The target is a type II toxin-antitoxin system toxin of the RelE/ParE family, from Chitinophagaceae. Its binding site is a largely helical surface, with polar and hydrophobic patches, bordered by a strand and loop near the N-terminus.

Target sequence: MASKPKEIIVSPLAAKDLDELYHYLQSEFEQIAVEKFNKKWISFLAVIATHPRLFPILNKQKNLRKYAIHPKTLIVYKPSVRAIEIVTVFNNRQNPKNLKLLISRKK

Starting antibody Fv: VH: QVQLQQSGAELVKPGASVKISCKASGVTYDNDYFNWVKQRPGKGLEWIGQIYPGDGKTNYNGKFKGKATLTADKSSSTAYMQLSSLSSEDSAVYFCARSLPWTEGRVFAYWGQGTSVTVSS VL: DIQMTQTTSSLSASLGDRVTISCRASQDVFIQVNWYQQKPDGTVKLLIYYALLLQSGVPSRFSGSGSGTDYSLTISNLEQEDIATYFCQQSKKLPLTFGGGTKLEIK

A model of the two together, with the target as the first chain:
């Protein structure tokens, strides 16, 4: 049988990040920009569900991987045995300290 | 947490109109769609349409154009659906729902309790 | 319009069972399938969205899978509270459309 796609869980932090990005784009840009980002988002989800280790390692010890969904937007995710966690979404307008804290945290 | 409170049950005569309200609480932003869904007794779910409160943009299921009119009041986080020229086929439970971000208003994360509309002579 | 078909209208299972509910789209919906639970009292909640993502607060015994036109919802370790009707819904194209529902009963 073909490999079953993994479940995907959006962390509370990533949910907040996505919500803020969504509403920013809705307020500042035409609907087409929102739709283009959403298509990339859906495509990303479909890919990592079956190929969780496809994209580059961000932090090997924490099992974090990264994907640049847009030149100014980085998705950080963590594959595990049963599921994939979307950990955070960084946008150029976000504070870079959040990214530094994420990769420097001991775990 | 987002919660949706709908107005109470309606008993109406054929040919009349009714206006149902759906008030959102616990929202951080008011730029998510409200959606409306019809369920007749013992039947499945039918999408009626959606409204974006920020600019009032609507999308309707063609089946409900002319039957349903969607409006919203951004300042009160309330959406409204008016059903016109009521007939027995309009007797149903009507749900409002709010979407998740990044779903173009199409994935219904939060549901109201439903409003029963009964059309009888 | 995209038709969503749930060929099984009713399903009986025992507590602790693993249950799979199927849904077929009339055209490729590229993981844009969502699953809802309607309890006997009429309340509705989202379980799974984009075929694979578990909604916040939903027990991990619920999972989704599928691609293209064929999708499924799986309930592992069936519990009494899972007595409900389950609907799939496509979100790729307006008008949004639901499957006819699958009523799950405990025998």
């Amino acid at each position: 049988m073909a490999s079953k796609p993994k479940e995907i869980i959006v962390s509370p932090l990533a949910a907040k990040d996505l919500d803020e990005l969504y509403h920013y784009l809705q307020s500042e840009f035409e609907q087409i920009a929102v739709e283009k980002f959403n298509k990339k988002w859906i495509s990303f989800l479909a890919v990592i569900a079956t190929h969780p280790r496809l994209f580059p390692i961000l932090n090997k010890q924490k099992n974090l991987r990264k994907y640049a969904i847009h030149p100014k937007t980085l998705i950080v995710y963590k594959p595990s045995v049963r599921a994939i966690e979307i950990v955070t979404v960084f946008n150029n307008r976000q504070n870079p300290k959040n990214l530094k804290l994420l990769i420097s945290r001991k775990k | 947490q987002v919660q949706l409170q709908q107005s109470g049950a309606e008993l109406v005569k054929p040919g009349a109109s009714v206006k149902i309200s759906c008030k959102a609480s616990g929202v951080t932003y008011d730029n998510d769609y409200f959606n409306w869904v019809k369920q007749r007794p013992g039947k499945g779910l039918e999408w009626i349409g959606q409204i974006y409160p920020g600019d009032g943009k609507t999308n309707y299921n063609g089946k409900f154009k002319g039957k349903a009119t969607l409006t919203a009041d951004k300042s009160s986080s309330t959406a409204y659906m008016q059903l016109s020229s009521l007939s027995s086929e309009d007797s149903a439970v009507y749900f409002c729902a709010r979407s998740l971000p990044w779903t173009e208003g199409r994935v219904f994360a939060y549901w109201g309790q439903g409003t029963s509309v009964t059309v009888s002579s | 319009d995209i038709q969503m078909t749930q060929t099984t209208s009713s399903l009986s299972a025992s507590l602790g069972d693993r249950v799979t509910i199927s849904c077929r789209a009339s055209q490729d919906v590229f993981i844009q399938v969502n699953w809802y639970q309607q309890k006997p009292d009429g309340t509705v909640k989202l379980l799974i969205y984009y075929a694979l993502l578990l909604q916040s607060g939903v027990p991990s015994r619920f999972s989704g899978s599928g691609s293209g036109t064929d999708y499924s919802l799986t309930i592992s370790n069936l519990e009494q509270e899972d007595i409900a009707t389950y609907f799939c819904q496509q979100s790729k194209k307006l008008p949004l459309t639901f499957g006819g529902g699958t009523k799950l009963e405990i025998k």

Antibody residues are marked HC (heavy chain) or LC (light chain) and numbered sequentially along each chain; unmarked residues belong to the target. Each trial mutates the best design so far, called the reference. All structures and binding effects here come from computation, not measurement.

## Trial 1: HC N31K and LC F30N/L53M

HC Asn31 grazes Tyr22, His23 and Gln26. LC Phe30 rests against Ile42, Ser43 and Ala46, and LC Leu53 against Ile8 and Leu45. Does this variant gain or lose affinity?

It loses much of its predicted affinity, so the starting design remains the reference. HC Lys31 meets Gln26 and LC Met53 adds Val10, but LC Asn30 only skims the helix, and HC Trp102 loses its hydrogen bond to the Leu18 backbone. Removing the aromatic cover from Ile42 and Ala46 probably contributes.

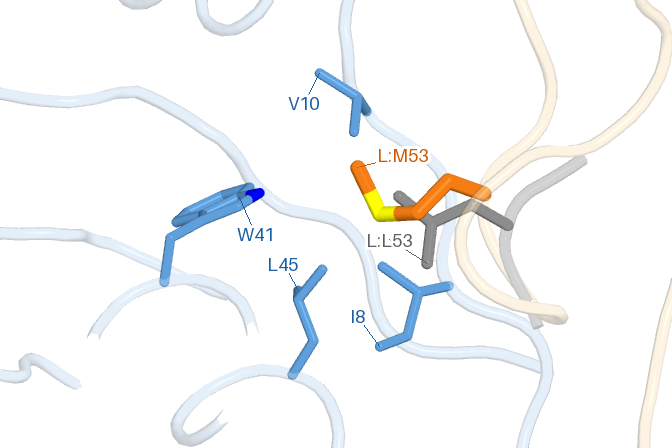
LC L53M beside Ile8, Val10 and Leu45, with the old side chain gray, the new one orange and target residues blue. Only one of the repeated predictions is pictured each time, with dashes for its possible hydrogen bonds; the discussion ignores those that don't recur across predictions.

## Trial 2: HC P101F/T103S and LC L53V

In CDR-H3, HC Pro101 touches Tyr22 and HC Thr103 brushes Asn38, while LC Leu53 contacts Ile8 and Leu45. What do these mutations do to affinity?

They are predicted to raise it, and the variant becomes the reference. HC Phe101 spans Asp19, Tyr22 and His23, HC Ser103 makes no lasting contact, and LC Val53 keeps Ile8. HC Trp102 shifts toward Ala15 and Asp19. The new ring's broader coverage may explain the gain, though its effect is not isolated.

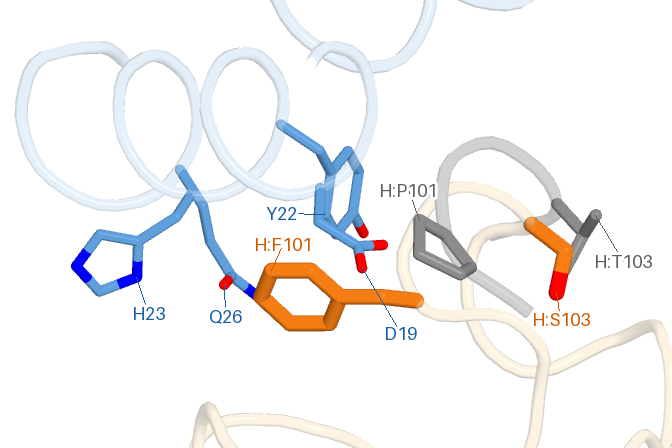
HC P101F/T103S with Asp19, Tyr22, His23 and Gln26.

## Trial 3: HC N31D/W102R and LC Q32E

HC Asn31 now hydrogen-bonds to Gln26, HC Trp102 lies across Ala15, Leu18, Asp19 and Tyr22, and LC Gln32 touches Ile42. What happens to binding with charges at these positions?

Predicted binding gets much weaker. HC Arg102 hydrogen-bonds to His23 instead of covering the tryptophan's patch, HC Asp31 lets go of Gln26, and LC Glu32 still meets Ile42. The heavy-chain losses are the likelier cause.

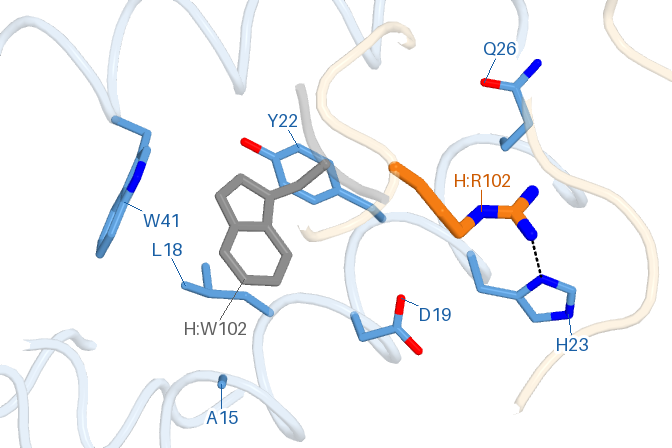
HC W102R with Ala15, Leu18, Asp19, Tyr22 and His23.

## Trial 4: HC D30T/N31D/E104V

HC Asp30 has no stable contact, and HC Asn31 bonds to Gln26. HC Glu104 hydrogen-bonds to Asn38 but sits near the like-charged Glu35. Would dropping this variant mean missing a better binder?

No, predicted binding declines sharply. The antibody cannot be placed reliably, so contacts offer no explanation, although HC N31D is shared with the previous setback.

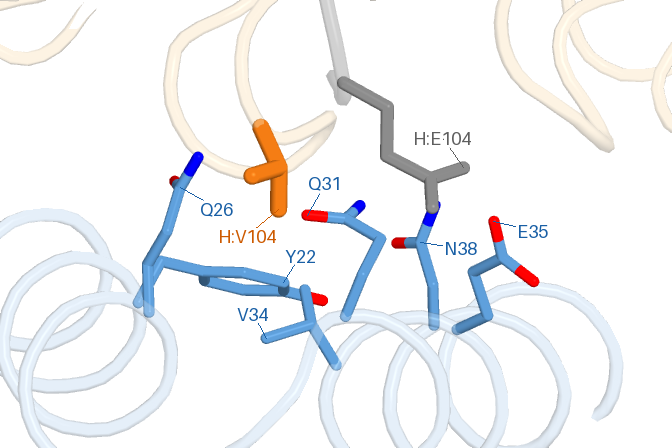
HC E104V with Val34, Glu35 and Asn38.

## Trial 5: LC F30L/Y50V/L52F

LC Phe30 and LC Tyr50 both press on Ile42. In CDR-L2, LC Leu52 touches Pro5 and Ile8 and bonds to the Ile8 backbone. Would this variant bind less well than the reference?

Yes, far less well in the prediction. The antibody shifts, and although LC Phe52 touches Ile8, LC Leu30 and LC Val50 make no steady contact. All the replacements are hydrophobic, which suggests that size and shape matter too.

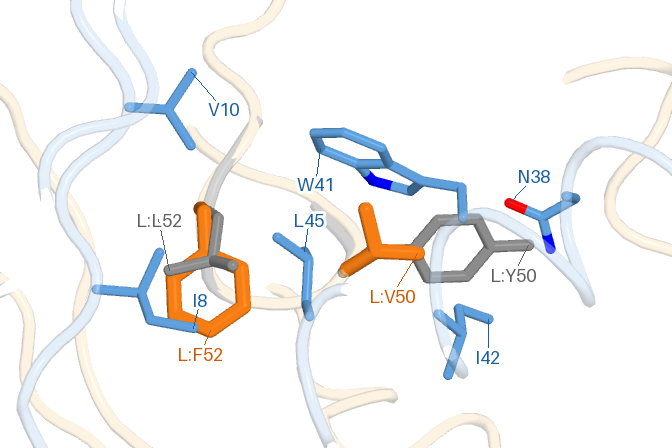
LC Y50V/L52F near Ile8, Asn38 and Ile42, with the reference overlaid on the new pose.

## Trial 6: HC N31D/F101L and LC L52G

HC Asn31 holds Gln26, HC Phe101 covers Asp19, Tyr22 and His23, and LC Leu52 lies along the target's strand. Is affinity gained or lost?

The computed loss is large, and no dependable binding arrangement emerges. Leucine lacks a flat ring and glycine has no side chain, so reduced packing is a plausible guess.

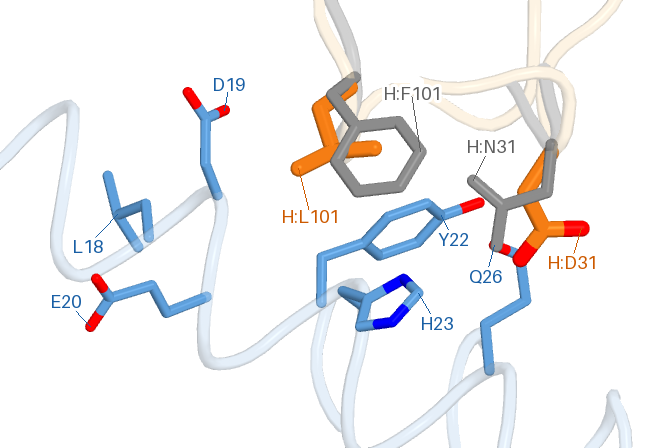
HC N31D/F101L overlaid on the reference pose, near Asp19, Tyr22, His23 and Gln26.

## Trial 7: HC Y29I and LC I31D/L54V

HC Tyr29 leans on Asp19 and His23, LC Ile31 contacts Ile42 and Ala46, and LC Leu54 pairs backbone to backbone with Ile8. What does this combination do to affinity?

It greatly reduces predicted affinity. The modelled complex is too uncertain to show why, but aspartate seems a poor match for the nonpolar Ile42 and Ala46.

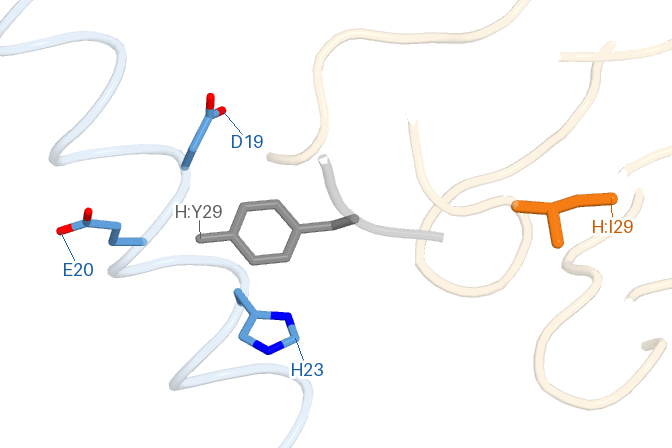
HC Y29I overlaid on the reference pose, beside Asp19, Glu20 and His23.

## Trial 8: HC W102L/E104N and LC Y49M

HC Trp102 covers the patch around Leu18, HC Glu104 meets Glu35 and Asn38, and the framework residue LC Tyr49 grazes Val10. What happens to binding if we make these swaps?

It is predicted to weaken considerably. HC Leu102 finds Leu18, Tyr22, Phe37 and Trp41, HC Asn104 bonds to Gln31, and LC Met49 has no stable partner. Meanwhile, HC Phe101 slides off Tyr22 and His23, suggesting that the loop settles into a poorer fit.

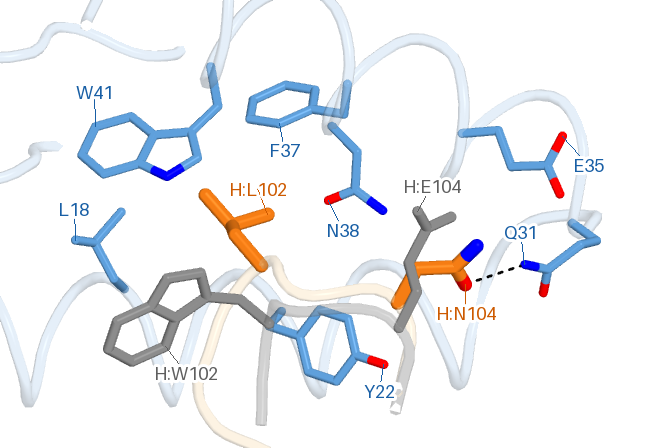
HC W102L/E104N with Leu18, Tyr22, Gln31, Phe37 and Trp41.

## Trial 9: HC E104P and LC F30M/Y49N

HC Glu104 bonds to Asn38, LC Phe30 covers Ile42, Ser43 and Ala46, and LC Tyr49 just reaches Val10. Would skipping this variant cost us a better binder?

No, computed binding falls steeply, leaving no trustworthy structure to inspect. Proline might distort CDR-H3, and methionine may be a poor substitute for the ring of LC Phe30.

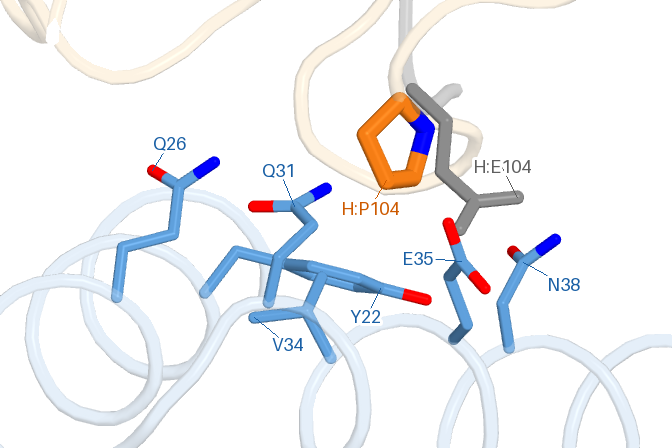
HC E104P with Val34, Glu35 and Asn38.

## Trial 10: HC Y52N/E104R and LC L54I

HC Tyr52 in CDR-H2 hydrogen-bonds to Gln26, HC Glu104 sits beside Glu35, and LC Leu54 bonds to the Ile8 backbone. Would this variant bind less well?

Yes, it is predicted to bind far less well. HC Arg104 forms a salt bridge with Glu35, and LC Ile54 keeps the backbone bond and adds Glu7, but HC Asn52 hardly reaches Gln26. These contacts do not readily explain so large a loss.

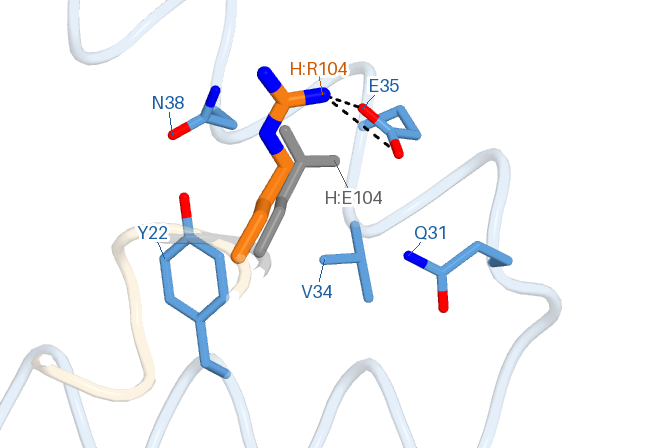
HC E104R with Val34, Glu35 and Asn38.

## Trial 11: HC Y29F/N31D/W102R

All three positions face one helix: HC Tyr29 at Asp19 and His23, HC Asn31 at Gln26, and HC Trp102 around Leu18. Does affinity rise or fall?

Predicted affinity falls a long way, and the antibody's placement is unresolved. HC N31D/W102R recurs from trial 3, so the same hydrogen bonds and packing may be lost.

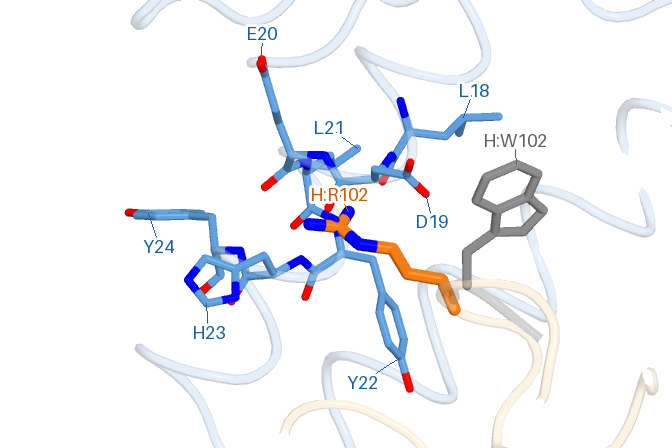
HC W102R overlaid on the reference pose, near Leu18, Asp19, Tyr22 and His23.

## Trial 12: HC Y29I/N31L and LC L52M

In CDR-H1, HC Tyr29 touches Asp19 and His23 and HC Asn31 bonds to Gln26, while LC Leu52 meets Pro5 and Ile8. What do these replacements do to affinity?

They reduce it sharply in the prediction, with no reliable view of the interface. Leucine cannot make asparagine's side-chain hydrogen bond, and losing the tyrosine ring may add to the cost.

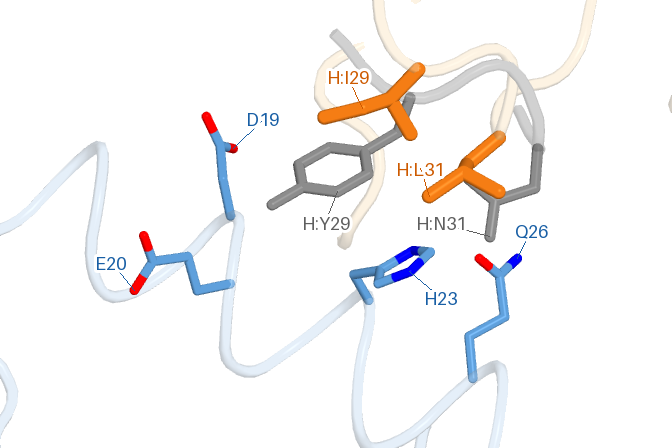
HC Y29I/N31L overlaid on the reference pose, beside Asp19, His23 and Gln26.

## Trial 13: HC F101Q and LC F30T/L52V

HC Phe101 spans Asp19, Tyr22 and His23, LC Phe30 covers the Ile42 patch, and LC Leu52 reaches Pro5 and Ile8. What happens to binding here?

Modelled binding gets much weaker. HC Gln101 loses His23, LC Thr30 only brushes Ile42, and LC Val52 keeps Ile8 but gives up Pro5. Thinner packing across the site is the likely reason.

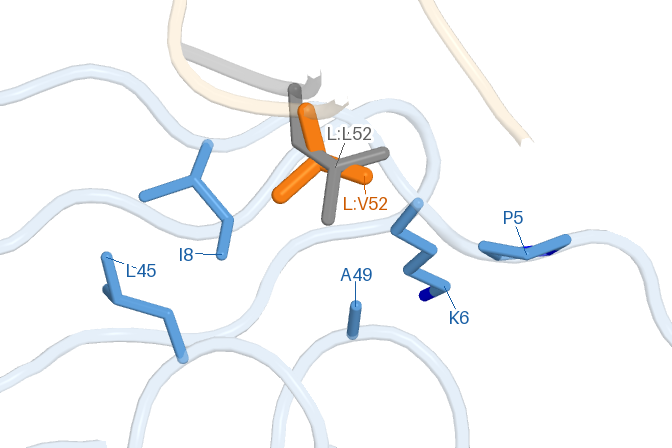
LC L52V with Pro5, Ile8 and Leu45.

## Trial 14: HC Y52R/V107I and LC V53L

HC Tyr52 bonds to Gln26, HC Val107 has no lasting target contact, and LC Val53 touches Ile8. Would leaving this variant out mean missing an improvement?

No, predicted binding declines heavily. Neither HC Arg52 nor HC Ile107 engages steadily, and LC Leu53 trades Ile8 for Leu45. HC Phe101 and HC Trp102 also lose contacts, so the damage may be partly indirect.

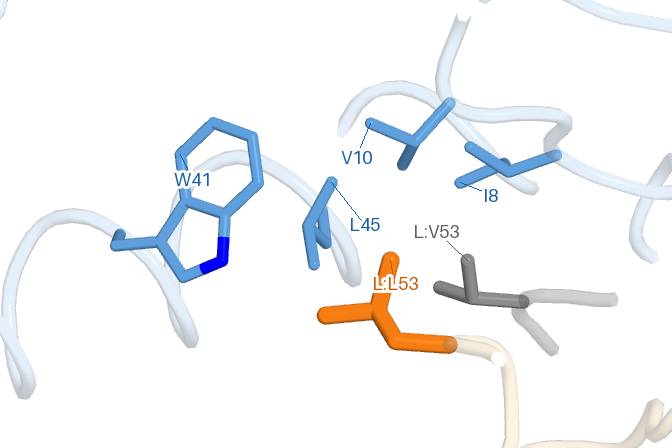
LC V53L with Ile8, Val10, Trp41 and Leu45.

## Trial 15: HC D32Y/E104V and LC Q32E

HC Asp32 has no stable target contact, HC Glu104 bonds to Asn38 beside Glu35, and LC Gln32 touches Ile42. Would this variant bind less well than the reference?

No, it is predicted to bind better, and it becomes the reference. HC Val104 nestles against Val34 and Asn38, HC Tyr32 makes no steady contact, and LC Glu32 keeps Ile42. HC Tyr33 gains a hydrogen bond to Gln31 as HC Tyr52 loses its bond to Gln26. Relieving repulsion from Glu35 may help, but HC E104V also appears in trial 4's loss, so the credit belongs to the combination.

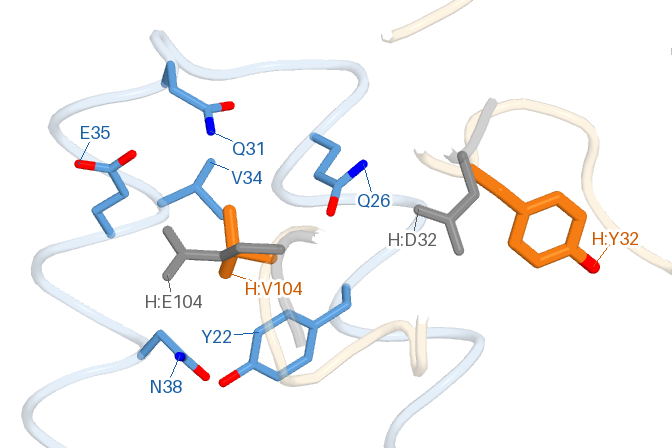
HC D32Y/E104V with Gln31, Val34, Glu35 and Asn38.

## What the target wants

The best design comes from trial 15 and is predicted to bind far better than the start. It carries HC D32Y/P101F/T103S/E104V and LC Q32E/L53V.

Final sequence: VH: QVQLQQSGAELVKPGASVKISCKASGVTYDNYYFNWVKQRPGKGLEWIGQIYPGDGKTNYNGKFKGKATLTADKSSSTAYMQLSSLSSEDSAVYFCARSLFWSVGRVFAYWGQGTSVTVSS VL: DIQMTQTTSSLSASLGDRVTISCRASQDVFIEVNWYQQKPDGTVKLLIYYALVLQSGVPSRFSGSGSGTDYSLTISNLEQEDIATYFCQQSKKLPLTFGGGTKLEIK

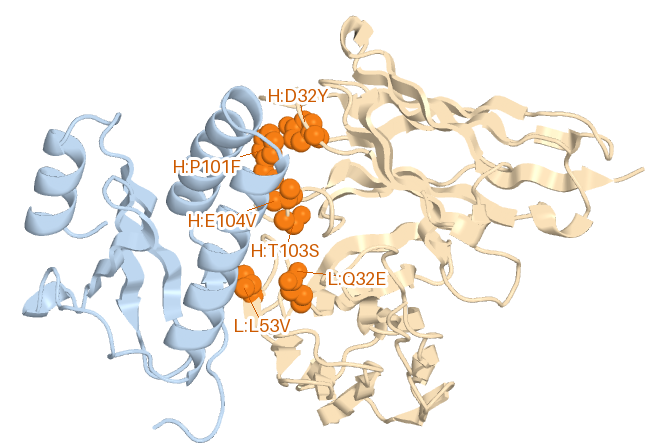
The final complex, with the target pale blue, the antibody pale orange and side chains changed from the start as orange spheres.

The predictions favor aromatic rings along the helix from Ala15 to Gln26, supplied by HC Tyr29, HC Phe101 and HC Trp102, with the neutral amide of HC Asn31 hydrogen-bonding alongside. On the other helix, they favor LC Phe30, LC Ile31 and LC Tyr50 around Ile42, and a small, uncharged HC Val104 beside Val34. At the strand, LC Leu52 and LC Leu54 bond to the Ile8 backbone while the compact LC Val53 rests against that residue.

Because mutations come in groups, lessons about single positions remain inferences. Still, the predictions argue against shrinking the interface aromatics, replacing HC Asn31 or LC Leu52, putting a charge in place of LC Ile31, or counting on a salt bridge to Glu35 to carry a design.